# Antibody substitutions against a mycobacterial DUF732 protein

The binder, an antibody Fv, covered a mostly helical surface and the adjoining loops of a DUF732 domain-containing protein from an unclassified Mycobacterium. Small side chains, notably serine, threonine, alanine and valine, made up much of this patch.

Target sequence: MSLAFAPSAAADSAGFLHAVVPTYNNVTPQQLLTAGYNACNAIRGGMNSTDATLQVQKEIGVSVPAAGDIVSAAVVHLGC

Starting design: VH: QITLKESGPTLVKPTQTLTLTCTVSGFSLTDYAVHWIRQPPGKALEWLGVIYISDFTLYNAAFMSRLTITKDNSKNQVVLTMNNMDPVDTATYYCARVGHGNRNFSYWGQGTLVTVSS VL: DIQMTQSPSSLSASVGDRVTITCKASQDVSHFLAWYQQKPGKAPKLLIYDADELHTGVPDRFSGSGYGTDFTFTISSLQPEDIATYFCQQYVGWPMTFGQGTKLEIK

Computed backbone of the complex, before any changes:
Amino acid sequence: MSLAFAPSAAADSAGFLHAVVPTYNNVTPQQLLTAGYNACNAIRGGMNSTDATLQVQKEIGVSVPAAGDIVSAAVVHLGC
Amino acid sequence: QITLKESGPTLVKPTQTLTLTCTVSGFSLTDYAVHWIRQPPGKALEWLGVIYISDFTLYNAAFMSRLTITKDNSKNQVVLTMNNMDPVDTATYYCARVGHGNRNFSYWGQGTLVTVSS
Amino acid sequence: DIQMTQSPSSLSASVGDRVTITCKASQDVSHFLAWYQQKPGKAPKLLIYDADELHTGVPDRFSGSGYGTDFTFTISSLQPEDIATYFCQQYVGWPMTFGQGTKLEIK
């Protein structure tokens, strides 16, 4: 681990992309970040994991496992 | 070398709770989700659910009311708990991980047969 | 749930034969379709992913094609070690679902 430790809920977009980009070659980093932040915002607003996963699928057209990994990485790295 | 291995009881009585453990090696549970899939004898595989790196879980709606998946990252263990077992739940239970690109189940445990009978 | 229906449910063929198995999805699954081989007492083994991509280490006599709802799995020249049950699986719909399997036997 080489990223700075941030005790706040600040987003770590580099950590997020590191977790998801090697897995999803057909999706741009910008699409992944947008979907990740949108999932974070939805979860903060009360959306459950299943609906957040479906939202990611609708937004960027990825598989169920891929969408779930994006949501999970967003929770870990993007401050939600 | 990536491996997954299921362990737990092979015989359970109706109404009892099943607890199965998937022990993983060759990868970290902080990096990869683990899925549970079962196969009743002579029938199609059924996806049960998944636990992700953030501890989020997704469950097949057909099992959601009685299924819990948890994990302990430091022990490399993922635990399936299924309440109120019935003879129709007799199946081989697998844990599995997706491969590169998160598109397919490339890594499976050997499976464990759980028989539910009086 | 997206239902995956395979045809035929079983078949018998000779070594060297071309074998074709079909899988139909009840809803559009795009290219998110995998094929597995399962021998008795063993876990499934991934053969084909993304409808037509050969998994690492799988012999090139195995192939897949299709998009959307209609998919085909082919063994170009059947070998004795190919006795198994073959399953399709979609991984875009929630929940992910599997076909009922095609049991392949050698005459």
């Amino acid at each position: 681990m080489s990223l700075a430790f941030a005790p706040s809920a600040a987003a770590d977009s580099a950590g997020f992309l590191h977790a998801v980009v090697p897995t999803y070659n057909n999706v741009t980093p910008q699409q992944l970040l947008t979907a990740g932040y949108n999932a974070c915002n939805a979860i903060r607003g009360g959306m459950n994991s299943t609906d957040a996963t479906l939202q990611v699928q609708k937004e960027i057209g990825v598989s169920v496992p891929a969408a779930g990994d994006i949501v999970s990485a967003a929770v870990v790295h993007l401050g939600c | 070398q990536i491996t997954l291995k299921e362990s737990g009881p092979t015989l359970v009585k109706p109404t009892q709770t099943l607890t199965l453990t998937c022990t993983v090696s060759g990868f970290s549970l902080t990096d990869y989700a683990v899925h549970w899939i079962r196969q009743p004898p002579g029938k199609a595989l059924e996806w049960l659910g998944v636990i992700y790196i953030s501890d989020f879980t997704l469950y097949n709606a057909a099992f959601m009311s009685r299924l819990t998946i948890t994990k302990d990252n430091s022990k490399n263990q993922v635990v399936l708990t299924m309440n109120n077992m019935d003879p129709v739940d007799t199946a081989t239970y697998y844990c599995a991980r997706v491969g590169h690109g998160n598109r397919n189940f490339s890594y499976w445990g050997q499976g464990t047969l759980v028989t539910v009978s009086s | 749930d997206i239902q995956m229906t395979q045809s035929p449910s079983s078949l018998s063929a000779s070594v060297g034969d071309r074998v074709t198995i079909t899988c139909k999805a009840s809803q559009d699954v795009s290219h998110f379709l995998a094929w597995y081989q399962q021998k008795p007492g063993k876990a499934p083994k991934l053969l084909i992913y993304d409808a037509d991509e050969l998994h690492t280490g799988v012999p090139d006599r195995f192939s897949g094609s299709g998009y959307g709802t209609d998919f085909t799995f082919t063994i170009s020249s059947l070998q004795p070690e190919d006795i198994a049950t073959y399953f399709c699986q979609q991984y875009v719909g929630w929940p992910m679902t599997f076909g009922q399997g095609t049991k392949l036997e050698i005459k």

All structures and outcomes here were computed predictions, and none was checked by experiment. Binder residues carry H: for the heavy chain or L: for the light chain, and target residues have no prefix. Numbering is sequential along each chain.

## CDR-H2 and the light-chain loops

Round 1 made H:Y52R in the starting design, replacing a CDR-H2 tyrosine that lay against Gly68, Asp69 and Ser72. The predicted affinity trailed that of the running best by a wide margin, and the variant could not be placed confidently on the target. A helical glycine leaves room for a flat ring, which a flexible, charged arginine probably replaced poorly.

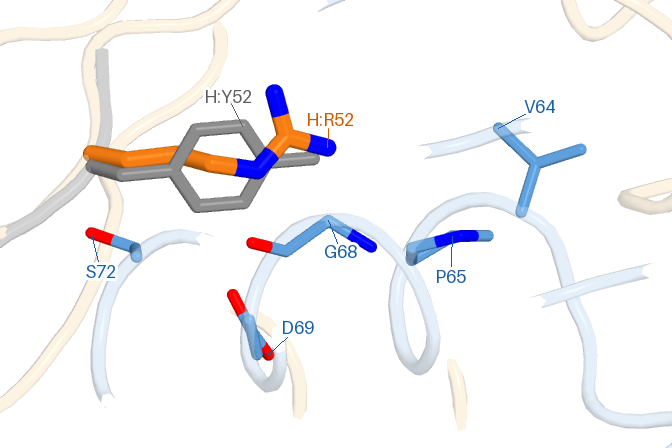
H:Y52R near Val64, Pro65, Gly68, Asp69 and Ser72, with the old side chain gray, the new one orange and target residues blue. These views use one predicted model apiece and draw its polar contacts as dashes; only those that persist from model to model count as bonds in the text.

Round 2 tested L:F32N in CDR-L1, where phenylalanine covered the loop residues Val62 and Ser63. The substitution was expected to weaken the complex and was dropped. Asparagine held no stable contact, and H:Val98 lost its packing against Pro65. The small amide apparently could not reach the surface that the ring had covered.

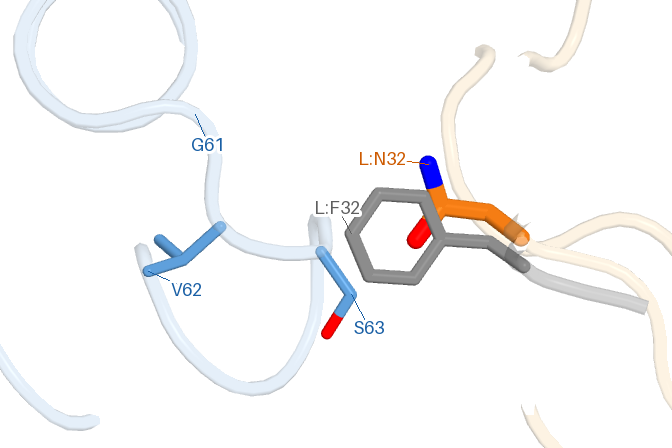
L:F32N beside Gly61, Val62 and Ser63.

Round 3 introduced L:M96L in CDR-L3, where methionine rested on Val64 and Pro65. Under this substitution, modelled affinity moved upward, and the variant became the running best. Leucine retained only Pro65, but L:Tyr91 and L:Trp94 now packed against that proline too, while H:Ile53 and H:Ser54 lost their hydrogen bonds to Ser72. The shorter, branched side chain may have let the loop settle around Pro65.

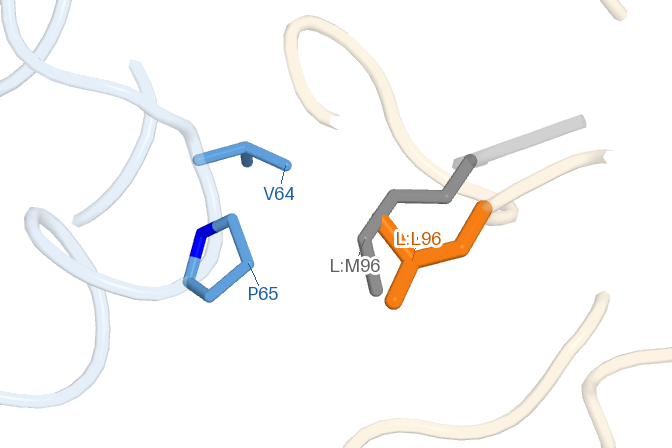
L:M96L beside Val64 and Pro65.

Round 4 combined H:S54R, L:V92L and L:W94T. The serine sat against Ser72 and Val75, the valine backbone hydrogen-bonded to Gln57, and the tryptophan covered Val64 and Pro65. With these applied, binding was predicted to go down sharply, and the set was discarded. No reliable bound arrangement emerged. Crowding by arginine or loss of the indole could have contributed, but the round did not separate the substitutions.

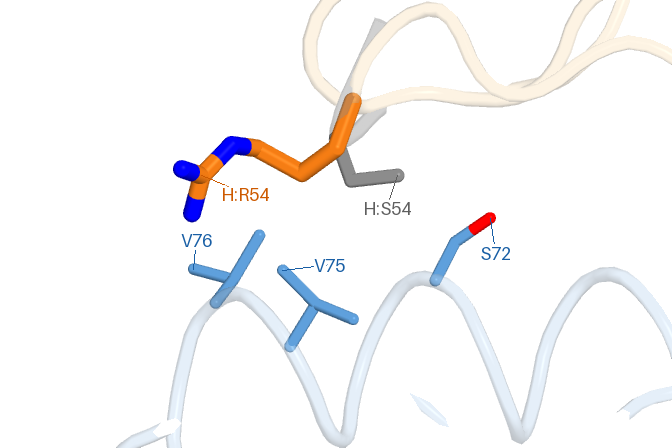
H:S54R beside Ser72, Val75 and Val76.

Round 5 joined H:F56N, L:V92D and L:G93D. The phenylalanine leaned on Ser49, the valine backbone bonded to Gln57, and the glycine grazed Val64. The computed affinity trailed that of the running best, which stayed in place. H:Asn56 only brushed Ser49, L:Asp92 added a hydrogen bond to Gln57 alongside the backbone one, and L:Asp93 lightly touched Leu54 and Val64. Lost aromatic packing or the adjacent negative charges may have outweighed the added bond.

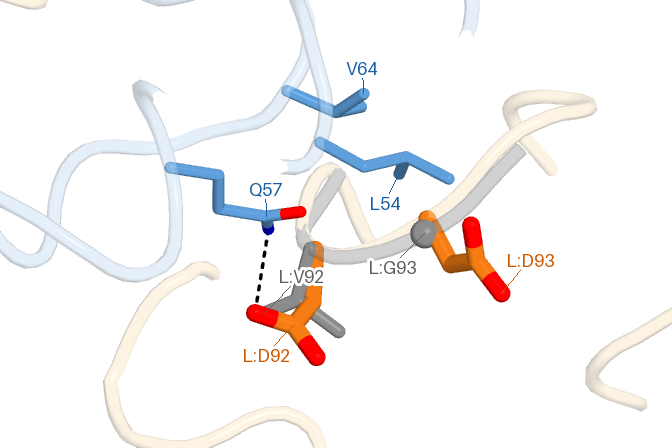
L:V92D and L:G93D beside Leu54, Gln57 and Val64.

## CDR-H3 and the aromatic contacts

Round 6 made H:S54N, H:N102H and L:V92Q. The serine contacted Ser72 and Val75, the CDR-H3 asparagine hydrogen-bonded to Tyr24 and Asp69, and the valine backbone bonded to Gln57. The set was expected to strengthen the complex, and all three were carried forward. H:Asn54 and L:Gln92 preserved the earlier contacts. H:His102 gave up the Tyr24 bond, kept one to Asp69, and packed against Thr23, Ala66 and Asp69. A ring able both to pack and to hydrogen-bond offered a plausible explanation, although no variant isolated its contribution.

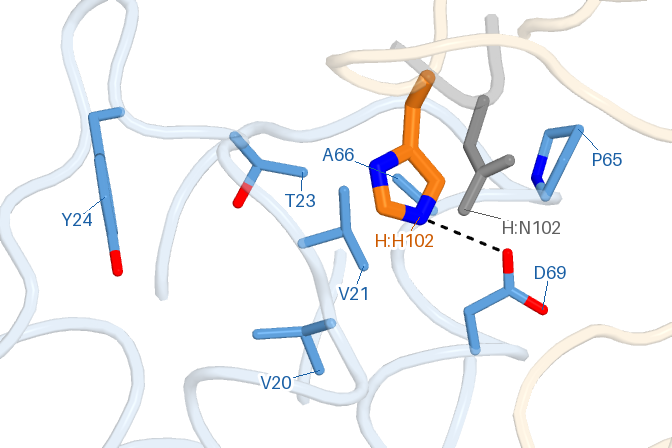
H:N102H among Val20, Val21, Thr23, Tyr24, Pro65, Ala66 and Asp69.

Round 7 combined H:F56I, L:F32W and L:G93K. H:Phe56 rested on Ser49, L:Phe32 covered Val62 and Ser63, and the glycine skimmed Val64. Under these substitutions, predicted affinity moved downward, and none was kept. Tryptophan and lysine reproduced the old contacts, whereas isoleucine scarcely reached Ser49. As in round 5, removing the H:Phe56 ring was a possible cause, confounded by the accompanying changes.

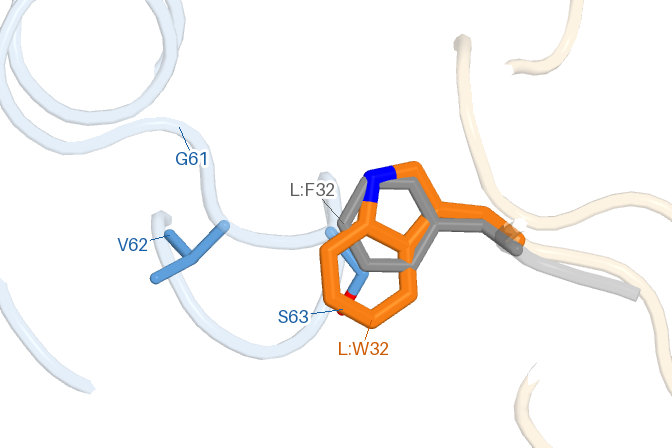
L:F32W beside Gly61, Val62 and Ser63.

Round 8 applied H:Y52T, H:H100F and L:Y91H. H:Tyr52 lay on Gly68 and Ser72, and H:His100 on Pro22. L:Tyr91 contacted Ser63 and Pro65 and shared a backbone-to-backbone hydrogen bond with Val64. With this set, modelled binding went down steeply, and the running best stood. The variant's placement was too uncertain to assign contacts. Round 1 made loss of the H:Tyr52 ring a suspect, without clearing the other two.

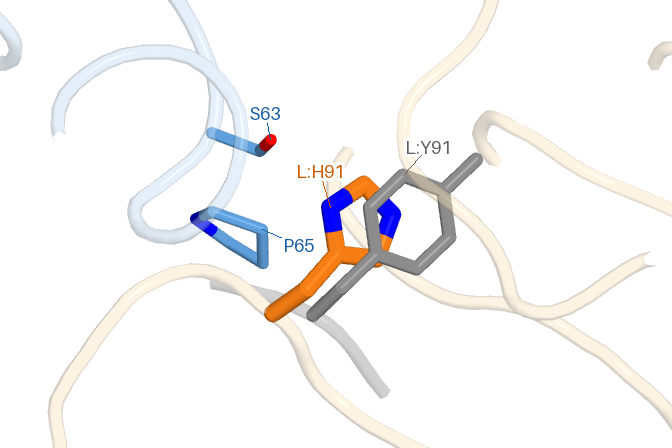
L:Y91H beside Ser63 and Pro65.

## CDR-H2 and CDR-L3 along the helices

Round 9 tested H:L58D in CDR-H2, where leucine made only glancing contact with Thr50. The predicted affinity exceeded that of the running best, and the substitution was adopted. Aspartate hydrogen-bonded to Thr50, and H:Phe56 gained packing against Val75. A carboxylate probably suited the threonine hydroxyl better than a loosely placed hydrocarbon did.

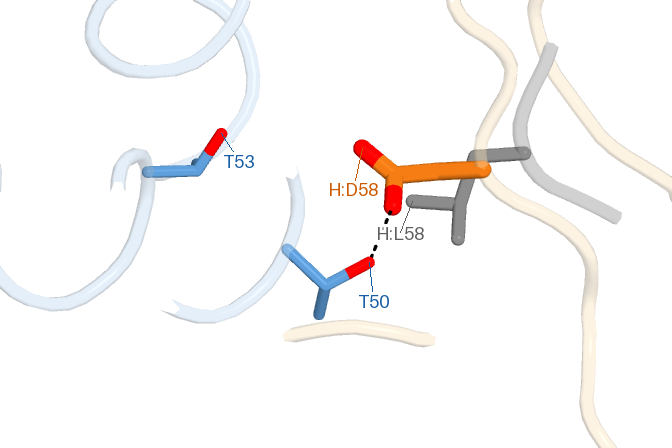
H:L58D beside Thr50 and Thr53.

Round 10 made L:Y91D, replacing the tyrosine that touched Ser63 and Pro65 and bonded to the Val64 backbone. The substitution was expected to leave the complex about as stable, and tyrosine was retained. Aspartate preserved all of these contacts, suggesting that the position depended more on its main chain than on its ring.

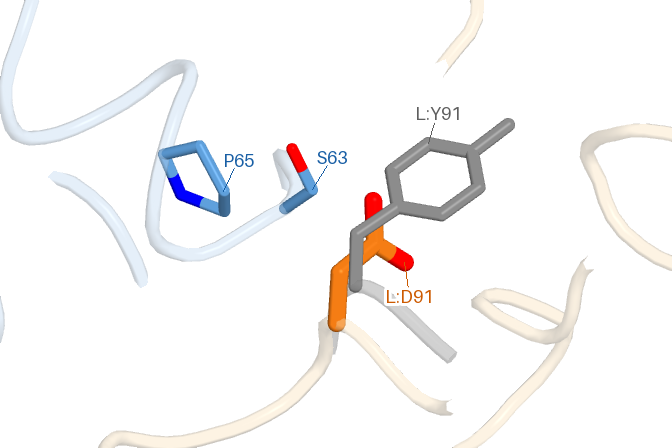
L:Y91D beside Ser63 and Pro65.

Round 11 introduced H:Y52E at the tyrosine covering Gly68, Asp69 and Ser72. Under this substitution, computed affinity moved far downward, and it was rejected. No dependable binding geometry was found. Repulsion from Asp69 was possible, but positively charged arginine had also fared badly, so loss of the ring was the simpler shared explanation.

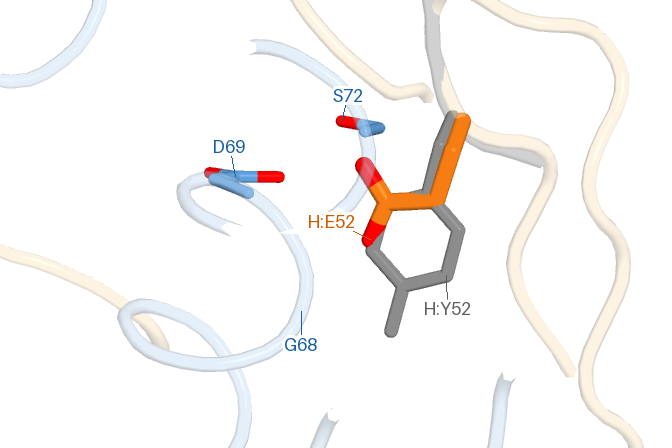
H:Y52E overlaid on the earlier design's pose, beside Gly68, Asp69 and Ser72.

Round 12 tested L:W94V, where the indole spanned Val64 and Pro65. With valine in place, binding was predicted to go down greatly, so tryptophan stayed. Valine reached Val64 but no longer packed against Pro65. Covering both probably required a broad side chain, a reading consistent with the threonine-containing variant of round 4.

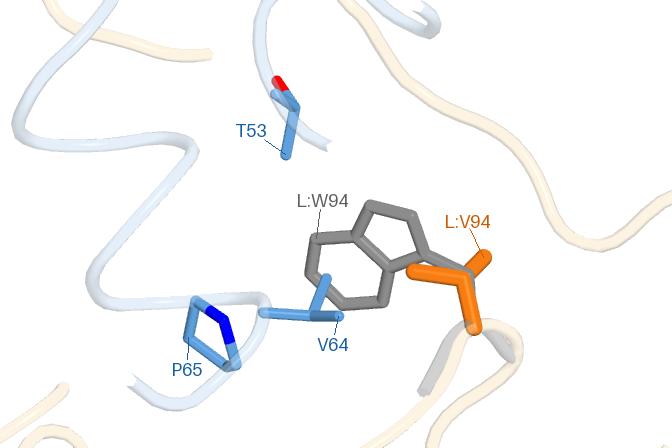
L:W94V beside Thr53, Val64 and Pro65.

## Contacts around the target loops and the Ser72 helix

Round 13 combined H:T57N, L:D50E and L:Y91D. The threonine grazed Ser49, the CDR-L2 aspartate had no persistent partner, and the tyrosine engaged Ser63, Pro65 and the Val64 backbone. The modelled affinity roughly equalled that of the running best, and the set was not adopted. H:Asn57 held no stable contact, L:Glu50 brushed Asn25, and L:Asp91 kept the tyrosine's interactions. Elsewhere, H:Arg103 gained a hydrogen bond to Thr23 and packing against Thr23 and Ala66. This may have been offset by packing lost between H:Tyr52 and Asp69, H:Phe56 and Val75, and H:His102 and Ala66.

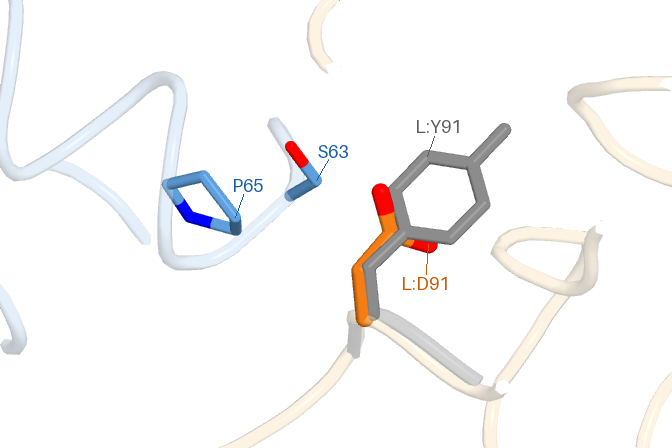
L:Y91D in the combined variant, beside Ser63 and Pro65.

Round 14 made H:G101Y in CDR-H3, where glycine skimmed Pro22 and Thr23. The substitution was expected to leave the strength of the complex essentially unchanged and was set aside. Tyrosine touched Val21, Pro22, Thr23 and Tyr24 only lightly, apparently lying near this stretch without settling into it.

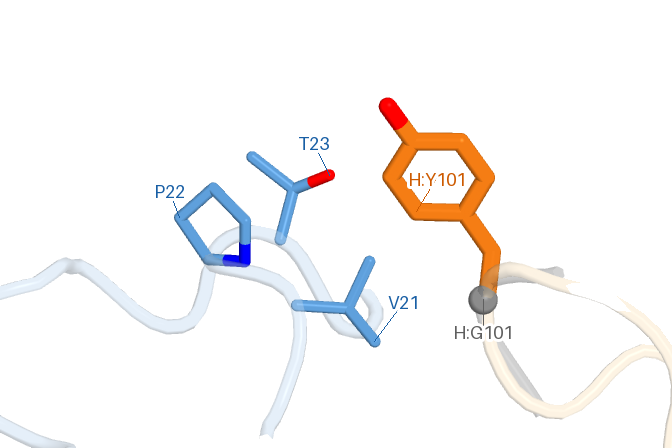
H:G101Y beside Val21, Pro22 and Thr23.

Round 15 introduced L:G93N at the CDR-L3 glycine that just reached Val64. Under this substitution, predicted affinity hardly moved, and glycine was kept. Asparagine made faint contacts with Gln57 and Val64, probably too marginal to matter.

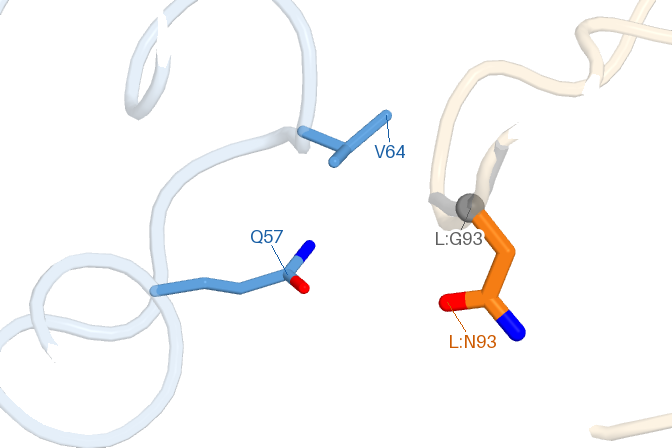
L:G93N beside Gln57 and Val64.

Round 16 tested H:V98L in CDR-H3, where valine brushed Asp69. With leucine in place, computed binding stayed about flat, and the running best was unchanged. Leucine grazed Pro65 and Asp69, so its extra carbon seemed to bury little additional surface.

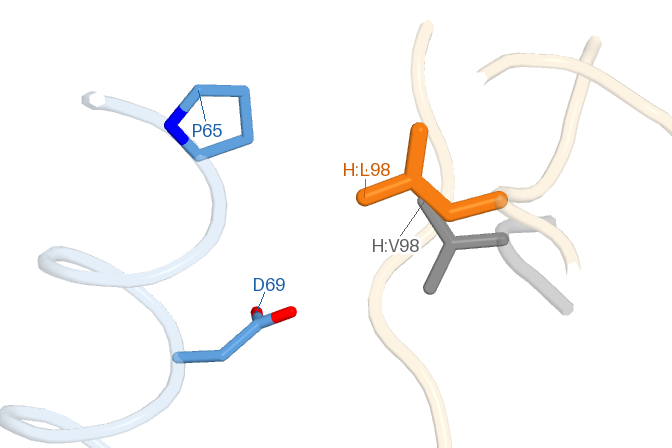
H:V98L beside Pro65 and Asp69.

Round 17 made H:I53Y in CDR-H2, where isoleucine sat against Ser72, Ala73 and Val76. The predicted affinity fell far behind that of the running best, and isoleucine was retained. Tyrosine kept those partners and hydrogen-bonded to the Ala73 backbone, while H:Asn54 gained hydrogen bonds to Ser72 and lost its packing against Val75. These contacts did not explain so large a drop, though fitting the bulkier ring may have caused strain.

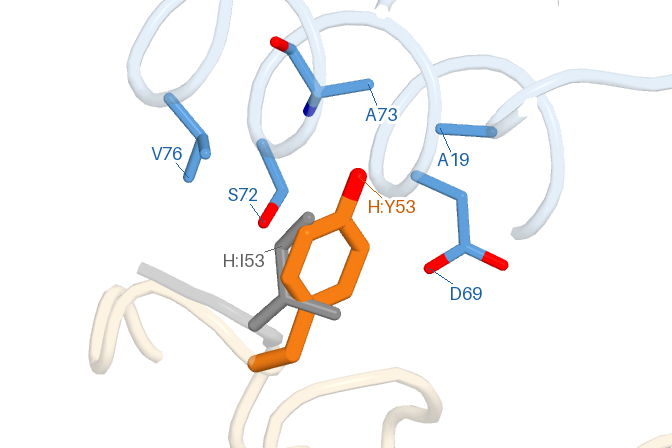
H:I53Y among Ala19, Asp69, Ser72, Ala73 and Val76.

## The whole interface

The overall best design came from round 9 and carried H:S54N, H:L58D, H:N102H, L:V92Q and L:M96L. It was predicted to bind far better than the start, with a confidently modelled interface.

Final design: VH: QITLKESGPTLVKPTQTLTLTCTVSGFSLTDYAVHWIRQPPGKALEWLGVIYINDFTDYNAAFMSRLTITKDNSKNQVVLTMNNMDPVDTATYYCARVGHGHRNFSYWGQGTLVTVSS VL: DIQMTQSPSSLSASVGDRVTITCKASQDVSHFLAWYQQKPGKAPKLLIYDADELHTGVPDRFSGSGYGTDFTFTISSLQPEDIATYFCQQYQGWPLTFGQGTKLEIK

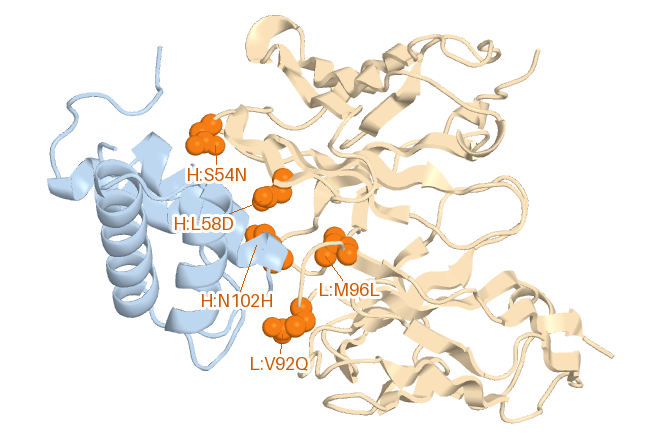
The final complex, with the target pale blue, the binder pale orange and side chains that differ from the start as orange spheres.

The predictions favored broad rings over the target's small residues: H:Tyr52 on Gly68, Asp69 and Ser72, L:Trp94 across Val64 and Pro65, and L:Phe32 on Val62 and Ser63. H:Phe56 probably belonged with them, though it was never changed alone. Branched aliphatic side chains were preferred at L:Leu96, against Pro65, and at H:Ile53, against Ser72, Ala73 and Val76.

Among polar contacts, the predictions favored a hydrogen-bond acceptor, H:Asp58, facing Thr50. H:His102 facing Asp69 was favored as part of a set with H:Asn54 and L:Gln92. Light-chain positions 91 and 92 supplied backbone hydrogen bonds that survived some side-chain changes, while enlarging H:Val98, H:Gly101 or L:Gly93 alone offered no predicted gain. The modelled changes to avoid were charge in place of H:Tyr52, small residues in place of L:Trp94 or L:Phe32, and a bulky ring in place of H:Ile53, even when it brought extra hydrogen bonds.